The target was a HIT domain-containing protein from Chloroflexota, possibly a single domain of it. Its binding site was formed mostly by loops, including the N-terminal segment, together with a largely hydrophobic patch on its strands.

Target sequence: MGTWPTDYQEQLSGTKCSLCSEGRPEESGSRIRFYASETADAYLHSHGVQRGYVVVIWRGRHVVEPTDLSDEEAVDFWRDMTRVSRAMQEVYRPLKMNYQLLGNRVAHLHWILAPRFIDDVAPGDPLPGAGYHPFPEDEVRRDVAALREALLRKI

Starting minibinder, 86 residues: RSAYEEALDEFFQEVVEYVEENKEEYGPDAIEEMLELYVEQGEELLKELEERGEVEPGYTEEDREYYLEIFRQALDQELNYIFFPL

Predicted starting complex, target first:
């Protein structure tokens, strides 16, 4: 039923990479940036199955596999992810965080982070990849502001 | 492998290719409308197979509905991946 994107080989090589070509925008489609470092941007999605779907995108050059990062780059990217996750934990207070490094549709290296709750949309299972819907704009903007504030308070 | 499954799988690939090629003309808000349209067309496709006698003996309306629901779920996932690839 599922298939690889028709341009997946070109994504792997970097000749067609939407994340490289987009230029680190503040907003892109249904994503709003709330964190930026030299090695990463993090975006909150305005659509999904439940609130709090975040991507942490590697920045600097085209990289597909985490094993293609230098040790220093890997540490920096891990720290980006954990800083974002701590902010998400403060804002959402989840039962558990989910962390995914997949890349089957966009090959450019990125984390997917999602807070999980005892009575969420899929208790005990991975979040579904279908049934996405828009969240109220005021809720999305409130979450973005809260995430930005949480990141500013850390020492 | 049922004749329903083969027909819907072929149709699924055609739909996915079309939407991927034309996604800039649509937005994610069109996903529900697309699902309704393509599930309806998928059902018409299966009814045409039934009319031509190209369905395995013993298949029922419940079998048609079963494969259409699988098709709907798969298409929902793929359309969301097309518009929200991250």
């Amino acid at each position: 039923m599922g298939t690889w994107p028709t341009d997946y080989q070109e994504q792997l090589s970097g000749t067609k990479c939407s994340l490289c070509s987009e230029g680190r925008p503040e907003e892109s489609g249904s994503r709003i940036r709330f964190y930026a470092s030299e090695t990463a941007d993090a975006y909150l999605h305005s659509h999904g199955v439940q609130r709090g779907y975040v991507v942490v995108i590697w920045r600097g050059r085209h990289v597909v596999e985490p094993t293609d990062l230098s040790d220093e780059e890997a540490v920096d990217f891990w720290r980006d992810m954990t800083r974002v996750s701590r902010a998400m934990q403060e804002v959402y207070r989840p039962l558990k965080m989910n962390y995914q490094l997949l890349g089957n549709r966009v090959a450019h290296l990125h984390w997917i982070l999602a807070p999980r709750f005892i009575d969420d949309v899929a208790p005990g299972d991975p979040l579904p990849g279908a049934g996405y819907h828009p969240f109220p704009e005021d809720e999305v903007r409130r979450d973005v502001a809260a995430l930005r504030e949480a990141l500013l308070r850390k020492i | 492998r049922s004749a329903y499954e083969e027909a819907l799988d072929e149709f699924f690939q055609e739909v996915v290719e079309y939407v991927e090629e034309n996604k800039e003309e649509y937005g994610p808000d069109a996903i529900e409308e697309m699902l309704e349209l393509y599930v309806e067309q998928g059902e018409e496709l299966l009814k045409e197979l039934e009319e031509r006698g190209e369905v395995e003996p013993g298949y029922t309306e419940e079998d048609r509905e079963y494969y259409l629901e699988i098709f709907r779920q798969a298409l929902d996932q793929e359309l969301n991946y097309i518009f929200f690839p991250l």

All structures and effects described here were computed rather than measured, and real binding may differ.

At the start, the binder's helix 1 touched target Met1, helix 3 lay against target Arg105 and the Gly129 to Tyr132 loop, and the C-terminal tail reached the hydrophobic patch. Each mutant was made from, and compared with, the best binder so far, called the current lead.

## Mutant 1: L86S

The binder's last residue, Leu86, rested against target Leu19, Arg31, Val55, Val106 and His110, with its backbone hydrogen-bonded to Tyr53. The predicted effect of serine was negative. The binder could no longer be placed reliably, probably because a small polar side chain could not fill this hydrophobic patch.

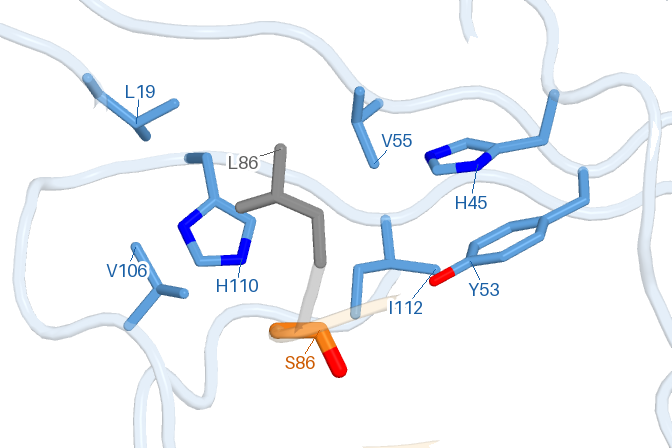
L86S, with the old side chain in gray, the new one in orange and target residues, including Leu19, Val55 and Val106, in blue. Here and below, any dashes link polar atoms that lie close in one sampled model; the text goes by what most predictions agree on, which may be fewer bonds.

## Mutant 2: P85I

Pro85, in the binder's tail, contacted target Val106. With isoleucine there, predicted binding was weaker. No dependable bound arrangement emerged, suggesting that proline's rigid ring helped shape the tail.

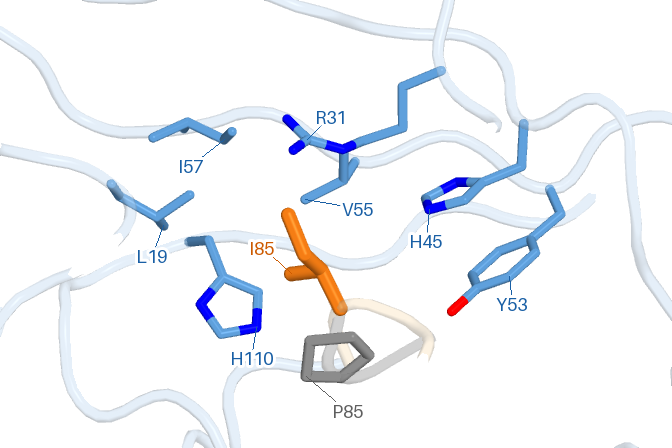
P85I, with target residues including Leu19, Arg31 and Tyr53.

## Mutant 3: D9E

Asp9, on binder helix 1, only grazed target Met1. Glutamate was predicted to be harmless but no improvement, and was not kept. Its longer side chain settled against Met1, a contact that apparently added little.

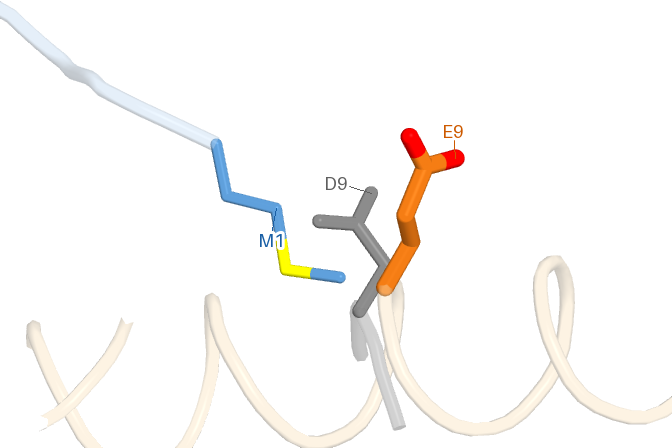
D9E beside target Met1.

## Mutant 4: E20Y

Glu20, further along binder helix 1, made only marginal contact with target Pro5 and Thr6. Tyrosine was predicted to be helpful, and this mutant became the current lead. The new side chain lay against target Pro5, Thr6 and Asp7 and hydrogen-bonded to Asp7. Covering this loop while removing a negative charge near Asp7 probably outweighed the contacts lost elsewhere with target Gly131 and Val55.

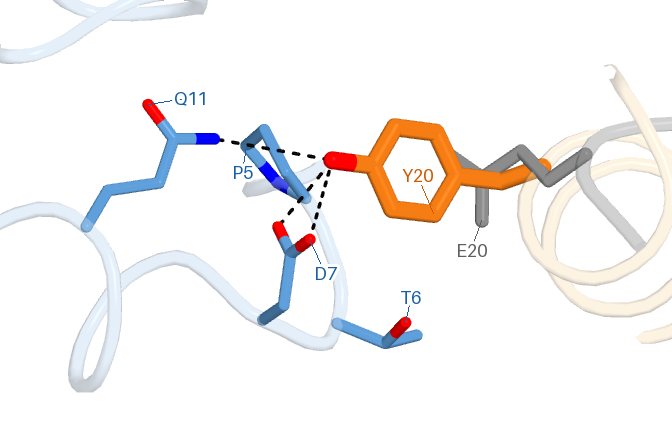
E20Y with target Pro5, Thr6, Asp7 and Gln11.

## Mutant 5: L86M

Binder Leu86 now touched target Leu19, Arg31, Val106 and His110. Methionine left predicted binding about the same, so the current lead stood. It preserved those contacts and the backbone bond to target Tyr53, and also reached Ile57. Unlike serine, a large, flexible hydrophobic residue seemed able to stand in for leucine.

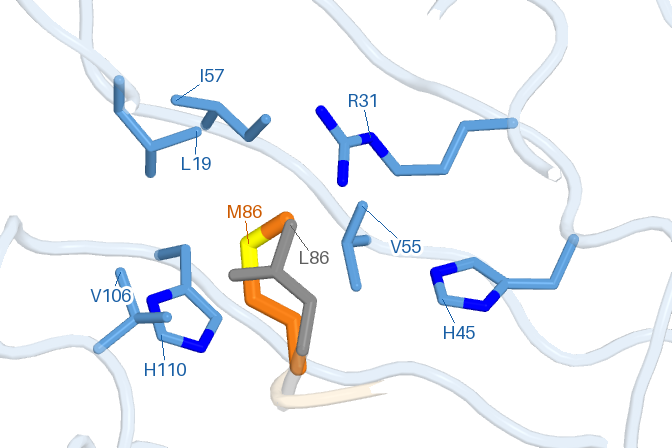
L86M among target residues including Leu19, Arg31, Ile57 and His110.

## Mutant 6: E78L

Glu78, on binder helix 3, formed a salt bridge with target Arg105. The leucine mutant was expected to be a much weaker binder. Its position on the target became uncertain, plausibly because leucine offered the arginine neither an opposite charge nor a side-chain hydrogen bond.

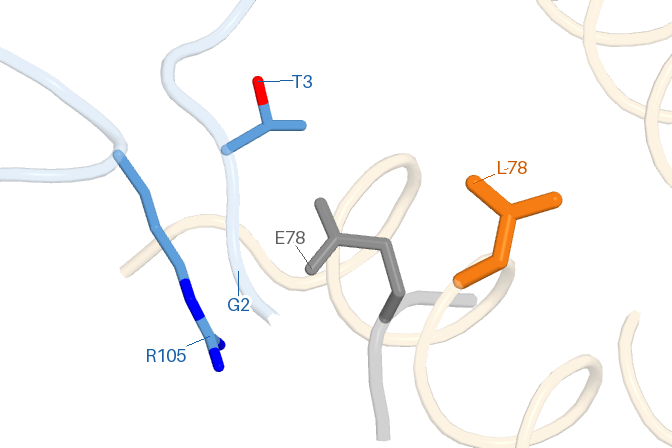
E78L with target Gly2, Thr3 and Arg105.

## Mutant 7: P85L

Binder Pro85, still against target Val106, was changed to leucine. The predicted effect was strongly negative. As with isoleucine, no reliable binding mode was found. Hydrophobicity alone therefore seemed a poor substitute for proline's compact shape and backbone constraint.

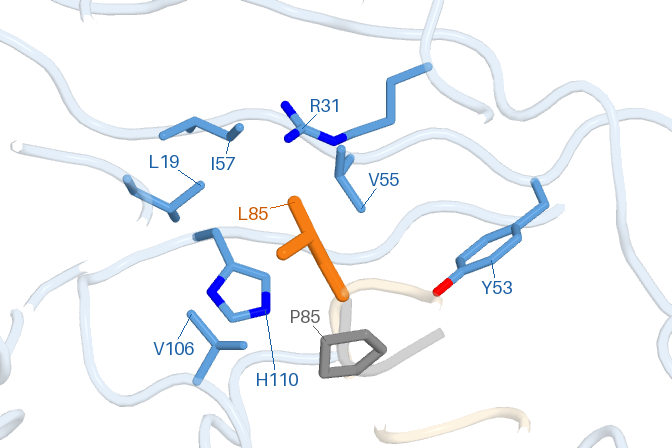
P85L with target residues including Arg31, Tyr53 and Val106.

## Mutant 8: L8I+D76E+L86M

In the binder, Leu8 on helix 1 had no lasting target contact, Asp76 on helix 3 touched target Ala130, and Leu86 occupied the hydrophobic patch. With the three mutations, predicted binding was stronger, and all of them joined E20Y in the current lead.

Ile8 brushed target Met1, Glu76 hydrogen-bonded to the backbone of target Gly131, and Met86 again reached target Ile57. Binder Gln13 and Asn80 also gained hydrogen bonds, to target Thr3 and the Gly129 backbone respectively. Glutamate's longer reach may have helped, but only L86M had been tried alone, with a neutral result, so no single mutation could be credited.

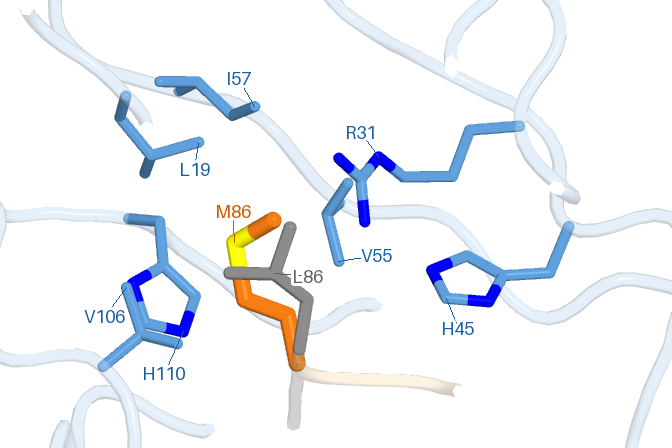
L86M with target residues including Leu19, Ile57 and Val106.

## Mutant 9: E78T

Binder Glu78, the salt-bridge partner of target Arg105, was replaced by threonine. This was predicted to be harmful. Thr78 scarcely reached the arginine, suggesting that a short, neutral polar group could not replace glutamate's length and charge.

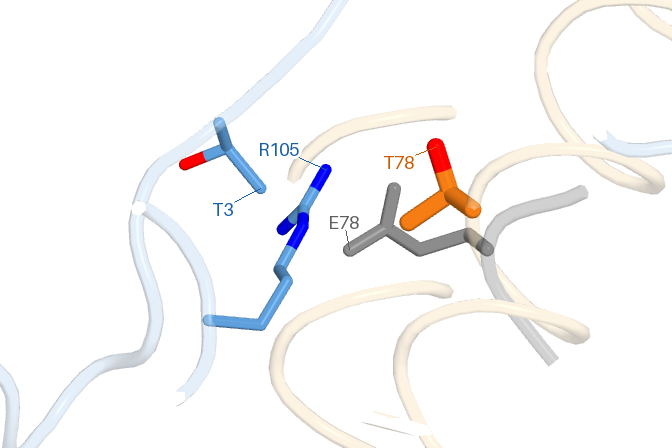
E78T with target Thr3 and Arg105.

## Mutant 10: A74P+E76R+Q77D+Y81L

Along binder helix 3, Ala74 touched target Met1, Glu76 engaged target Ala130 and Gly131, Gln77 met target Gly129, and Tyr81 lay on target Arg105. Together, the mutations made predicted binding much weaker.

Pro74 and Arg76 held no stable contacts, while Asp77 moved to target Ala130 and Leu81 stayed on Arg105. Helix 1 also lost contacts with target Thr3 and Thr6. Proline may have distorted helix 3, although its effect could not be separated from the others.

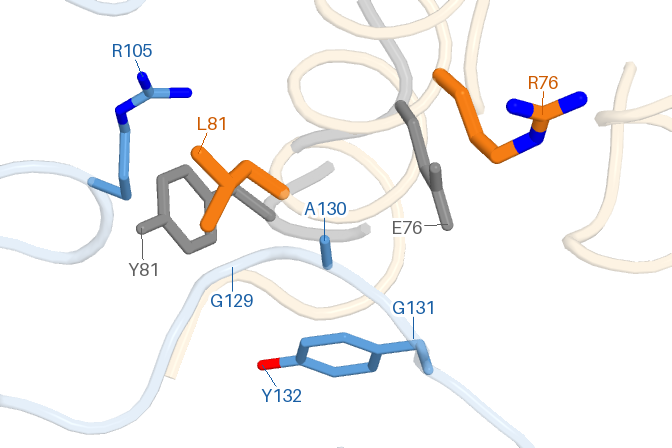
Y81L and E76R with target Arg105 and Gly129 to Tyr132.

## Mutant 11: F12S+E21Q+Q77L

On binder helix 1, Phe12 pressed against target Met1 and Glu21 hydrogen-bonded to target Thr6, while Gln77 on helix 3 touched target Gly129. The combination was predicted to be very harmful.

Leu77 kept its contact, but Ser12 and Gln21 lost theirs. The binder shifted, gaining contacts with target His47 while giving up others with Met1 and Thr3. A loosened hold on the target's N-terminal segment was a likely cause, though no mutation was tested separately.

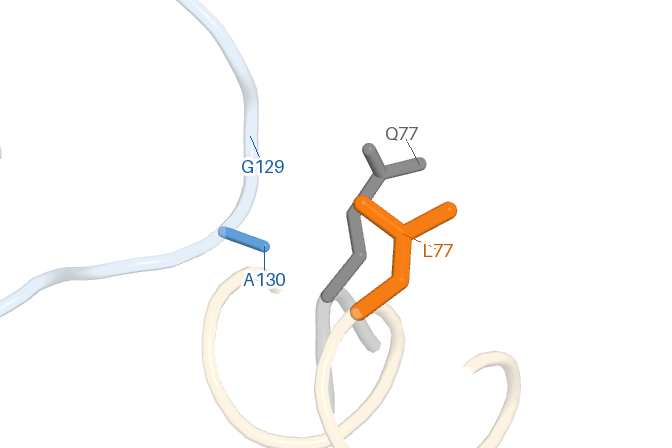
Q77L with target Gly129 and Ala130.

## Mutant 12: E17H

Glu17, on binder helix 1, leaned on target Thr6. The histidine mutant was expected to be a stronger binder and became the current lead. His17 retained that contact and added a hydrogen bond to target Thr3. Its ring, able to donate or accept hydrogen bonds, probably suited these neutral, polar threonines.

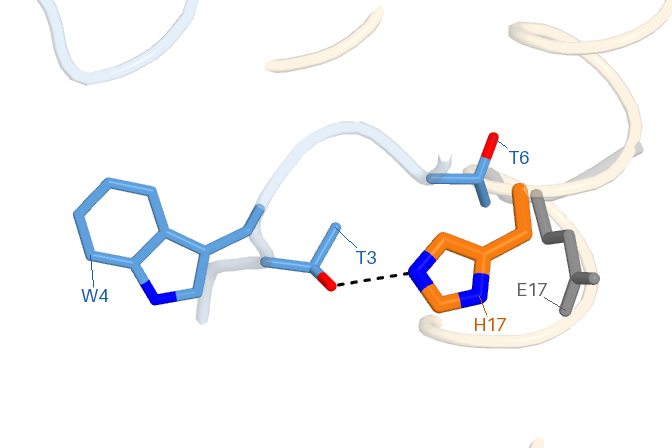
E17H with target Thr3, Trp4 and Thr6.

## Mutant 13: F12M+F71S+E78Q

Binder Phe12 covered target Met1 and Gly2. On helix 3, Phe71 lightly touched target Met1 and Glu78 paired with target Arg105. The three mutations had a strongly negative predicted effect.

Binder Met12 still contacted target Met1, but Ser71 and Ala74 did not, and Gln78 made a hydrogen bond in place of the salt bridge. Loss of charge would fit the earlier results at position 78, although poorer packing around Met1 may also have contributed.

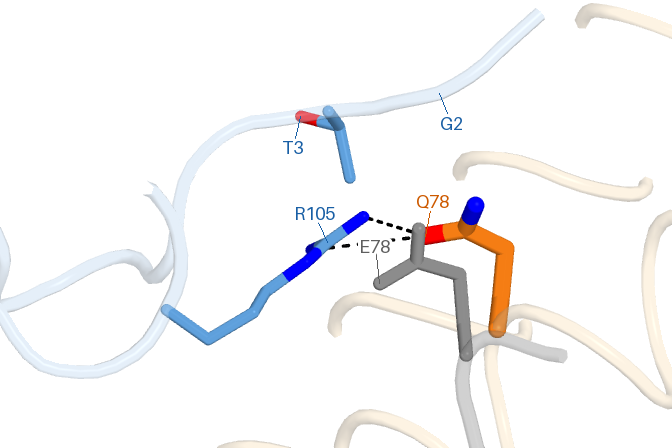
E78Q with target Gly2, Thr3 and Arg105.

## Mutant 14: Q77G

Gln77, on binder helix 3, sat against target Gly129. Predicted binding was essentially unchanged with glycine, which was not carried forward. Gly77 only skimmed target Gly129 and Ala130, while binder Tyr81 gained contact with Gly129. The glutamine side chain thus appeared dispensable, perhaps because the tyrosine compensated.

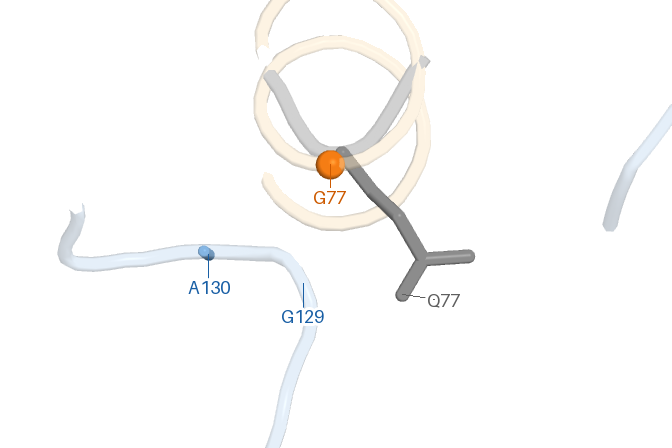
Q77G with target Gly129 and Ala130.

## Mutant 15: F11Y+V16A+E21D+E62A

On binder helix 1, Val16 touched target Thr3 and Glu21 both contacted and hydrogen-bonded to target Thr6. Neither Phe11 on that helix nor Glu62 on helix 3 consistently met the target. The predicted effect was positive, and all four mutations were kept.

Asp21 preserved the interactions with target Thr6, Ala16 drew back from target Thr3, and Tyr11 and Ala62 stayed off the interface. Binder Phe12 and His17 gained packing against target Thr3, as did binder Ile8 against target Met1. Shorter side chains may have let helix 1 settle closer, but the contacts did not reveal which mutation mattered.

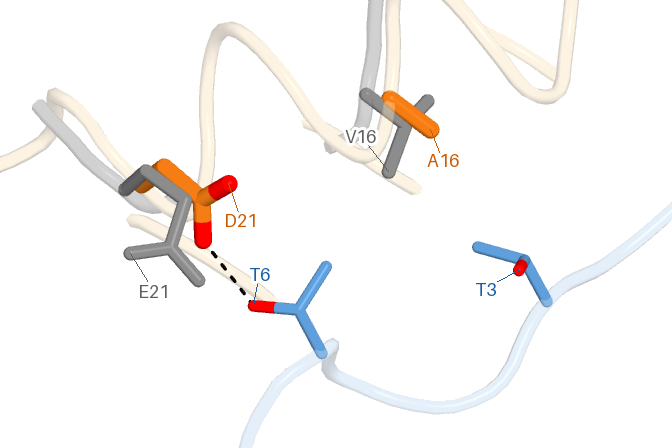
E21D and V16A with target Thr3 and Thr6.

## The resulting design

Mutant 15 was the best design overall and was expected to be a far stronger binder than the starting one. It carried L8I+F11Y+V16A+E17H+E20Y+E21D+E62A+D76E+L86M.

Final sequence: RSAYEEAIDEYFQEVAHYVYDNKEEYGPDAIEEMLELYVEQGEELLKELEERGEVEPGYTEADREYYLEIFRQALEQELNYIFFPM

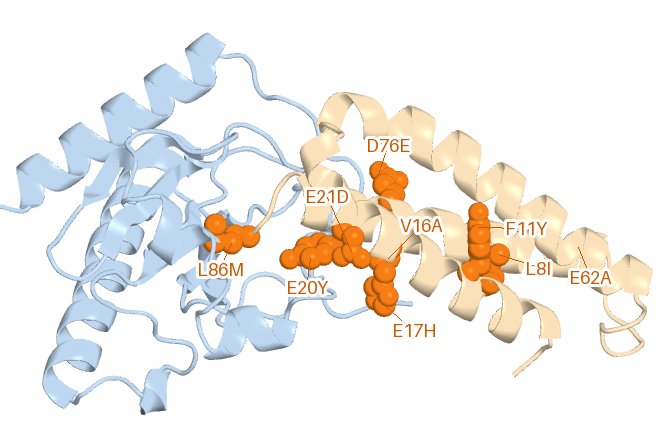
The whole final complex, with the target in pale blue, the binder in pale orange and side chains that differ from the start as orange spheres.

## What the predictions favored

Along the target's N-terminal segment, the predictions favored hydrophobic packing followed by hydrogen bonding. Binder Ile8, Phe12, Ile70, Phe71 and Ala74 gathered around target Met1, while binder Gln13, His17 and Asp21 bonded to target Thr3 or Thr6. Binder Tyr20 covered target Pro5 and bonded to Asp7 and Gln11. Tyr20 and His17 had the clearest support, since each helped as a single mutation.

On helix 3, the predictions favored glutamate at 78 opposite target Arg105, with binder Tyr81 alongside. Polar side chains at binder positions 76 and 80 bonded to the backbone of the target's Gly129 to Tyr132 loop, whereas position 77 tolerated glycine. In the tail, the preferred residues were proline at 85 and leucine or methionine at 86. Binder Phe84 contacted target Ser30, His47 and Tyr132 but was never varied.

The predictions disfavored removing the charge at 78, replacing Pro85 with a branched hydrophobic residue, and placing a small polar residue at 86. Less certainly, because the mutations came in groups, they also argued against proline within helix 3 and against stripping aromatic side chains from around target Met1.